# Fitting a minibinder to a YCII-related protein

How do you grip a surface where greasy side chains, exposed backbone and charges sit side by side? The nonpolar parts favor burial, while the polar groups need partners to replace any water they lose. That is our problem with a YCII-related domain-containing protein from a Chloroflexota bacterium.

Here is the target: MAKFLFLMLGLPGQPNAGDEQTQAYNRAWGEYMGSLAERGALESGTPLEPVAKAVSSGSVSDAKLGTPDIYGYMVVNAASLADATAIAREAPHIALGGSTIVRPCIELRR

And here is our starting minibinder, 65 residues long: DEVIGGFTREEIEFLLRLVEEVARRDPRTARAMLEDLEEALRSGDPRRYQRLLFFFMVEVARVRR

The predicted pose of the binder on its target:
């Protein structure tokens, strides 16, 4: 098994509580993350706050809301990049026009 | 369906099952998770559901290892 960074890019905004679309989306995320945890694929992850800074030599600025915006990340265990990509495609935000960048983590010797 | 503190009954029940699973191996972390759920419910902010789901599921994955 290897580790892969998922940078989750998505649409802004969250539906209201009690909305049927919001409930279905939340349920889909619970099912998706539950399946990852059950098969040992979920290593870590967190949603991210909408505030960001861009830092370079001589400059610090707010990273304004752009398209696409990064709203979360996960580290996922998978046998290959192809398997990691298949896992990423299952995530609920993909069907809504979101995307994920999947990138292999550099592994040191075991 | 019925909304309590910004979450549906199904959502609250799901998060509580995750707390229970963590509690079997790491009761201190499970108590902190329950406190986080209670705070989110007091806030009434439905946007906190995804935050809790991610954090709780990562803790579940950790204790399953």
């Amino acid at each position: 098994m290897a580790k892969f960074l998922f940078l989750m890019l998505g649409l802004p905004g969250q539906p209201n509580a009690g909305d049927e679309q919001t409930q279905a989306y939340n349920r889909a995320w619970g099912e998706y993350m539950g399946s990852l945890a059950e098969r040992g694929a979920l290593e870590s992850g967190t949603p991210l706050e909408p505030v960001a800074k861009a830092v370079s030599s001589g400059s610090v600025s707010d990273a304004k809301l752009g398209t696409p915006d990064i709203y979360g990340y996960m580290v996922v265990n998978a046998a290959s990049l192809a398997d990691a990509t298949a896992i990423a495609r299952e995530a609920p935000h993909i069907a809504l026009g979101g995307s994920t960048i999947v990138r292999p983590c550099i592994e040191l010797r075991r | 369906d019925e909304v309590i503190g910004g979450f549906t009954r199904e959502e609250i029940e799901f998060l509580l099952r995750l707390v229970e699973e963590v509690a079997r191996r790491d009761p201190r972390t499970a108590r902190a998770m329950l406190e986080d759920l209670e705070e989110a419910l007091r806030s009434g902010d439905p946007r906190r559901y995804q935050r809790l789901l991610f954090f709780f599921m990562v803790e579940v994955a950790r204790v399953r290892r």

Every structure and outcome here is a computed prediction, and real binding may differ.

The binder meets the target mainly through its first and third helices. We compare each mutant with the parent sequence, meaning the best design so far. Residues belong to the binder unless I assign them to the target.

## L53V, F54L and V58L

We begin on the third helix. L53 rests on target W29 and G30, F54 on target M8, W29, M33, T46, P47 and M74, and V58 on target L42, S44 and G45. On the matter of these swaps, predicted binding suffers badly, and we keep the parent. No reliable pose emerges. All three remain hydrophobic, so shape probably matters here.

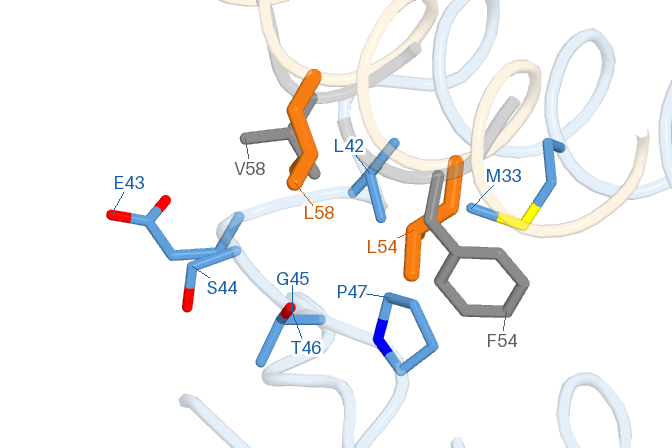
F54L and V58L beside target M33 and L42 through P47, with old side chains gray, new ones orange and target residues blue. Throughout, dashed lines are the polar contacts of just the one model drawn; only those that persist from model to model count as bonds in the text.

## D1Y, E10Q and Y49R

D1 grazes target Q23, E10 forms a salt bridge with target R27, and Y49 leans on target N26. Given these swaps, the mutant is expected to fall far short of the parent in binding. It finds no convincing placement. Removing the charge that pairs with target R27 may contribute.

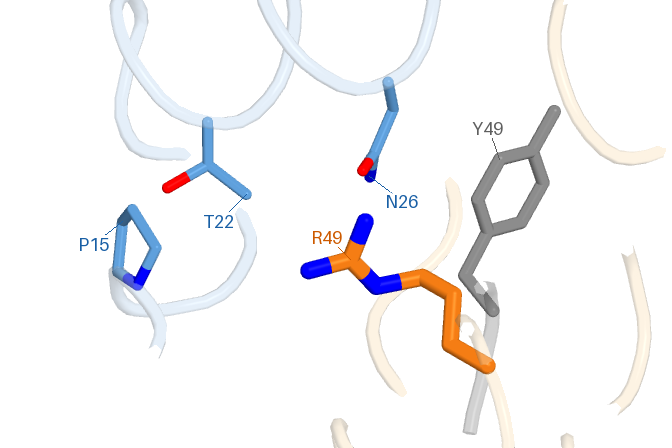
Y49R, laid onto the earlier pose, near target P15, T22 and N26.

## P46R, R47K and Q50R

P46 touches target A17, and R47 target Q14. Q50 hydrogen-bonds to target N26 and lies against target W29. Now, when it comes to this trio, modelled binding gets much worse. The binder docks differently: R46 has no lasting partner, K47 brushes target E38, and R50 meets target A37. Arginine may be a poor substitute for the anchoring glutamine.

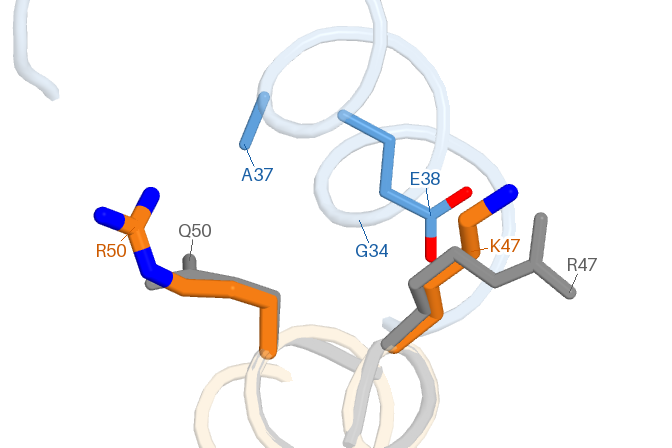
Q50R and R47K near target G34, A37 and E38, with the old binder laid onto the new pose.

## Q50L, M57Q and R64A

Besides Q50, we change M57, which covers target M33, G34, A37 and L42, and R64, which skims target G34, A37 and E38. This mutant is annotated as strongly affinity-lowering in the prediction. L50 still touches target N26 and W29 but cannot form the hydrogen bond. Q57 keeps only target M33, and A64 loses touch. The missing hydrogen bond is one plausible cost.

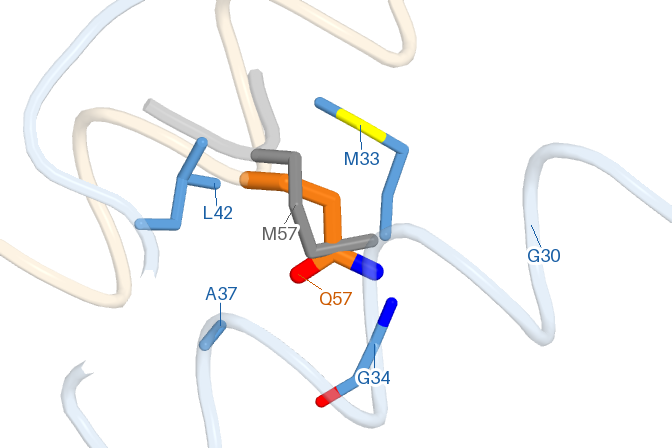
M57Q beside target G30, M33, G34, A37 and L42.

## E11V, R64P and R65Q

E11 hydrogen-bonds to target N26. Next to the lightly engaged R64, R65 bonds to the backbone of target L42 and pairs with target E43. Here, predicted binding suffers heavily. The pose shifts, V11 merely brushes target A17, G18 and T22, and P64 and Q65 hold nothing. E10 also loses its salt bridge. These polar links may keep the binder in register, though proline could also disturb the helix end.

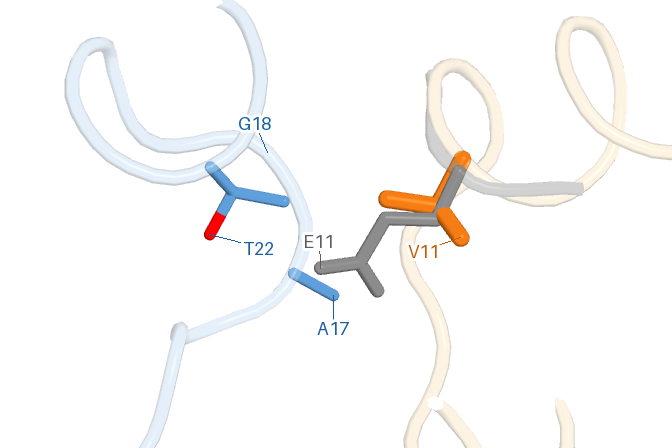
E11V near target A17, G18 and T22, with the old binder laid onto the new pose.

## D1E, A61M and R65H

A61 sits against target A37 and L42, while D1 grazes target Q23 and R65 pairs with target E43. Given these swaps, we expect much weaker binding than the parent's. No dependable pose appears. Methionine may crowd the site, and histidine lacks arginine's reach and steady charge.

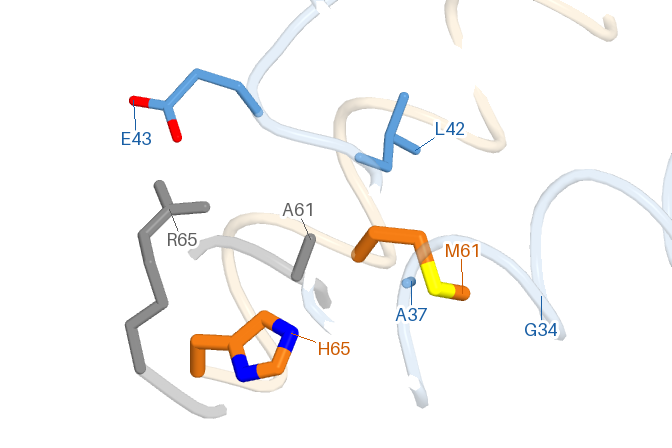
A61M and R65H beside target G34, A37, L42 and E43.

## Q50D, F54M and F55L

Q50 and F54 both touch target W29, and F55 lies on target T46 and P47. When it comes to this set, computed binding gets far worse. D50 only skims target Q14 and Y25. M54 keeps most of the ring's neighbors but loses target W29, and L55 retains just target P47. Releasing that tryptophan and the bond to target N26 probably hurts.

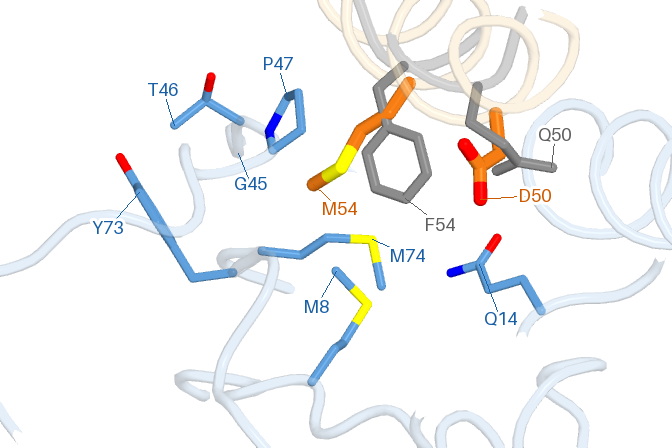
F54M and Q50D among target M8, Q14, G45, T46, P47, Y73 and M74.

## E10F, F55M and R64W

We replace E10, the partner of target R27, along with F55 over target T46 and P47, and R64 near target E38. The prediction marks this mutant as sharply affinity-lowering. It has no trustworthy pose. Perhaps aromatic rings are poor replacements for charges that face opposite charges.

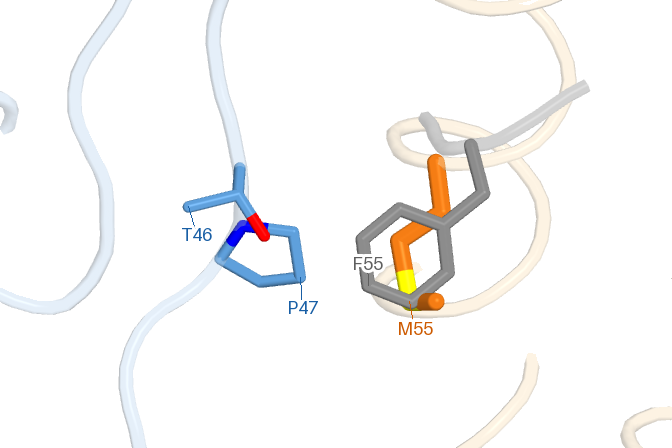
F55M beside target T46 and P47.

## F55Y, M57R and R64A

F55 covers target T46 and P47, M57 spans the patch from target M33 to L42, and R64 barely reaches the target. On the matter of these swaps, modelled binding suffers severely. The binder has no clear placement. Arginine at 57 would put a bulky charge on a nonpolar patch, which may be the trouble.

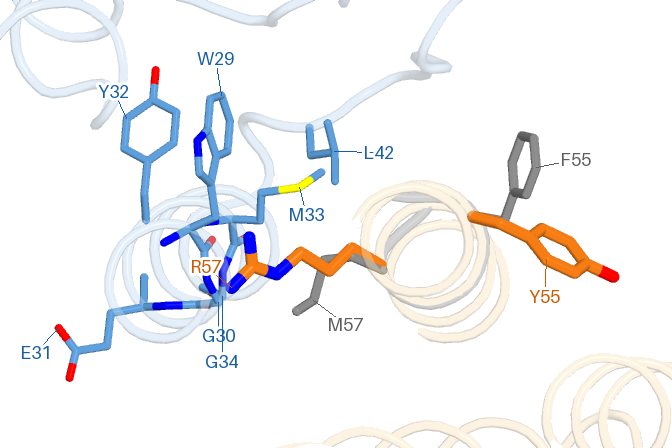
F55Y and M57R, laid onto the earlier pose, near target W29 through G34 and L42.

## E10A, E11L and F54R

The glutamates engage target R27 and N26, and F54 fills the hydrophobic patch around target M33. Given these swaps, the mutant should bind far less well than the parent, by prediction. No credible pose remains. Removing both carboxylates and pushing a charge among methionines could each be costly.

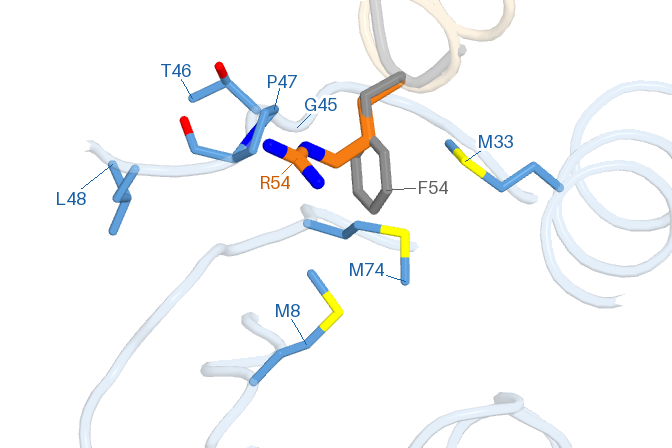
F54R, laid onto the earlier pose, among target M8, M33, G45 through L48 and M74.

## Y49I, R51A and A61W

Y49 leans on target N26, R51 pairs with target E49, and A61 nestles against target A37 and L42. Now, with these three, predicted binding gets much worse. With no settled pose we cannot assign blame, but tryptophan probably needs more room than position 61 offers.

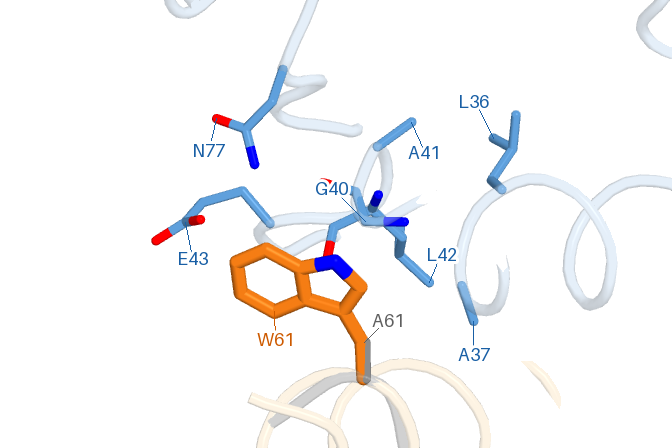
A61W, laid onto the earlier pose, near target L36, A37, G40 through E43 and N77.

## P46V, A61G and R65G

P46 touches target A17, while A61 and R65 both meet target L42. This mutant comes out as plainly affinity-lowering in the model, so we still keep the starting sequence. V46 moves to target P15, G61 hardly touches target A37, and G65 disengages. The glycines remove contacts and may loosen the end of the helix.

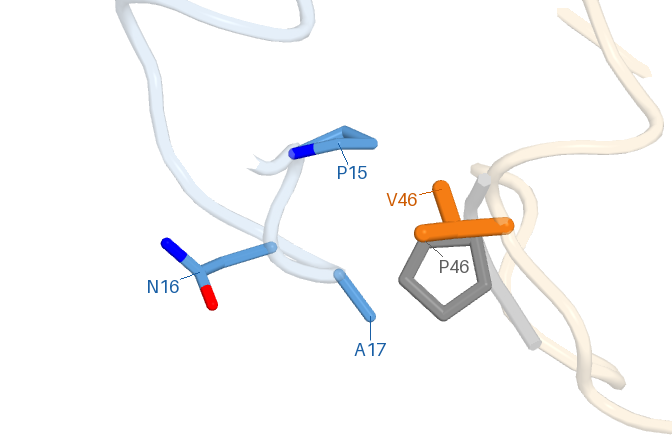
P46V beside target P15, N16 and A17.

## E10I, F54L and R65K

E10 and R65 make salt bridges to target R27 and E43, and F54 occupies the hydrophobic patch. For these swaps, predicted binding suffers greatly. No firm pose is found. Lysine keeps the charge at 65, but that may not offset a missing acid and a missing ring.

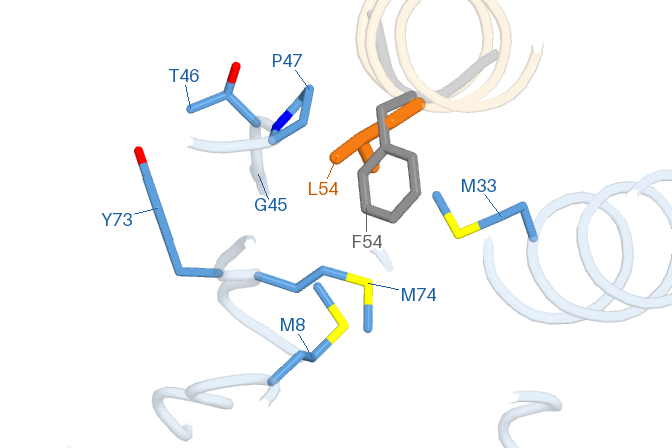
F54L among target M8, M33, G45, T46, P47, Y73 and M74.

## L53W, F54Y and A61K

L53 and F54 share target W29, and A61 faces target A37 and L42. Given these swaps, the mutant is expected to trail the parent by a wide margin. Its placement is unresolved. Every side chain grows, so crowding seems likely.

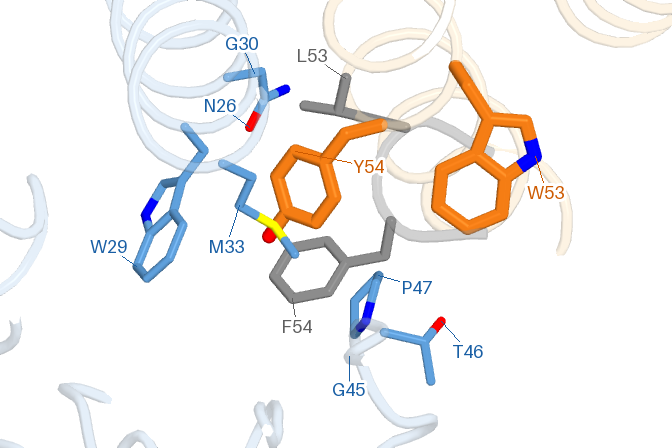
F54Y and L53W near target N26, W29, G30, M33, G45, T46 and P47.

## D1S, A61S and R64K

D1 grazes target Q23, A61 rests on target A37 and L42, and R64 skims target G34, A37 and E38. When it comes to these swaps, predicted binding gets better, and this mutant becomes the parent sequence.

S1 has no steady partner here. S61 keeps alanine's contacts and hydrogen-bonds to the backbone of target G40, A41 and L42, while K64 forms a salt bridge with target E38. Serine seems small enough to fit, unlike methionine, tryptophan or lysine, and it offers a hydroxyl that glycine lacks. Either new interaction could explain the gain, even though E21 now lies near the like-charged target E38.

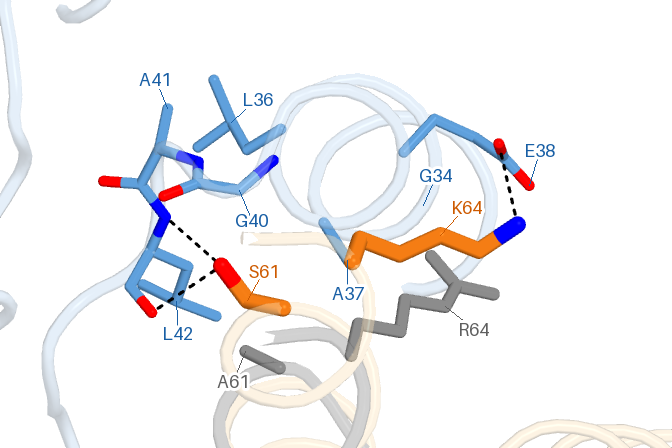
A61S and R64K beside target G34, L36, A37, E38, G40, A41 and L42.

## F14R, R51V and M57A

F14 lies on target G30, and R51 pairs with target E49. In the new parent, M57 covers target G30, M33 and G34. This mutant is annotated as affinity-enhancing in the prediction, and we carry all three swaps forward.

R14 hydrogen-bonds to the backbone of target G30 and lies along target G30 and E31, while E10 adds packing against target R27. V51 gives up the salt bridge and only brushes target P47, and A57 keeps target M33. The new hydrogen bond may outweigh those losses. Alanine may also suit this nonpolar patch better than glutamine or arginine, but no swap is tested alone.

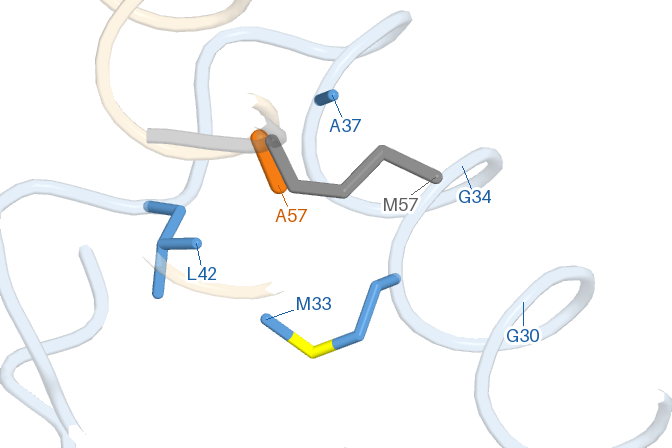
M57A beside target G30, M33, G34, A37 and L42.

## E10D, P46S and F55M

E10 both touches and pairs with target R27, P46 meets target A17, and F55 rests on target T46. On the matter of these swaps, predicted binding is essentially unaffected, and the parent stays. D10 preserves the salt bridge, while S46 and M55 make no lasting contact. The charge at 10 seems to matter more than its length, and positions 46 and 55 look peripheral.

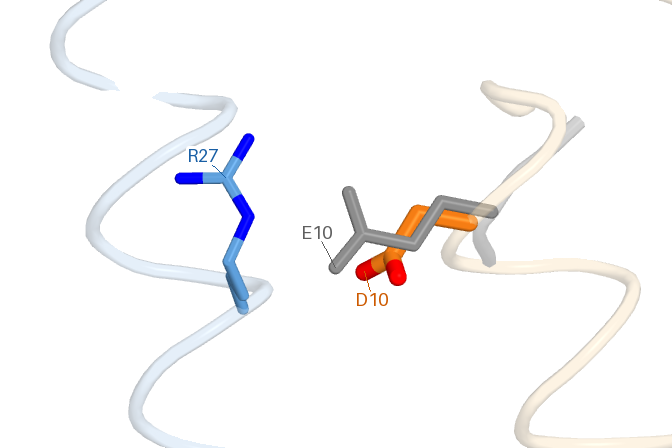
E10D beside target R27.

## E21D, P46R and F54M

E21 sits near target E38, P46 on target A17, and F54 in the hydrophobic patch. Given these swaps, the mutant is expected to bind far more weakly than the parent, which we keep. D21 leaves the like charges close together, and R46 only grazes target T22 and N26. M54 loses target M8 and W29. The absent ring is a likely cause, although arginine at 46 also appeared in an earlier poor mutant.

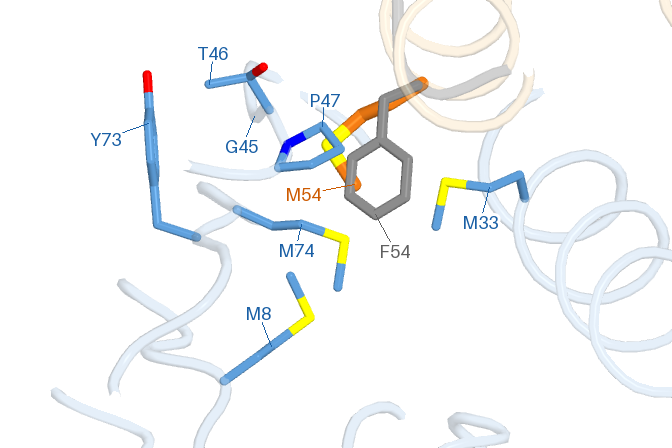
F54M among target M8, M33, G45, T46, P47, Y73 and M74.

## What this target wants

The best design carries D1S, F14R, R51V, M57A, A61S and R64K, and is predicted to bind better than the start, with a confidently modelled interface.

Its sequence is: SEVIGGFTREEIERLLRLVEEVARRDPRTARAMLEDLEEALRSGDPRRYQVLLFFFAVEVSRVKR

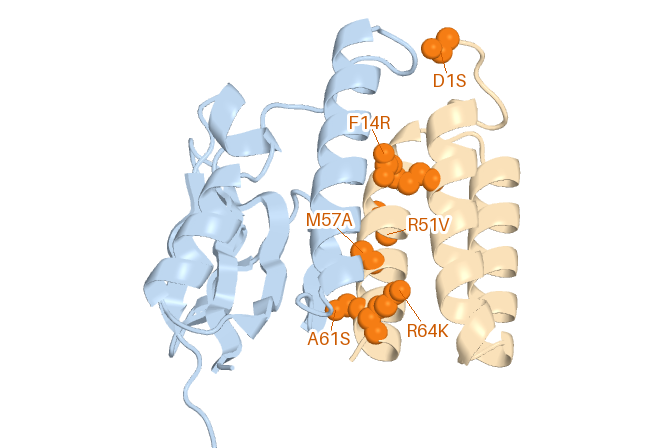
The final complex, with the target pale blue, the binder pale orange and side chains that differ from the start as orange spheres.

Remember that the swaps come in groups, so each preference is an inference. The predictions favor phenylalanine at 54 against target M8, W29, M33, P47 and M74, flanked by L53 and V58. Every mutant that replaces that ring fares far worse.

Around this core, they favor well-placed polar partners: an acid at 10 for target R27, E11 and Q50 for target N26, and R14 for the backbone of target G30. Toward the binder's tail, they favor serine at 61 for the backbone of target G40 through L42, K64 for target E38, and R65 for target E43. A small alanine suffices at 57, and positions 46 and 55 allow some change.

They disfavor bulk at 61, glutamine or arginine at 57, glycines at the tail, and the loss of the acid at 10 or the arginine at 65.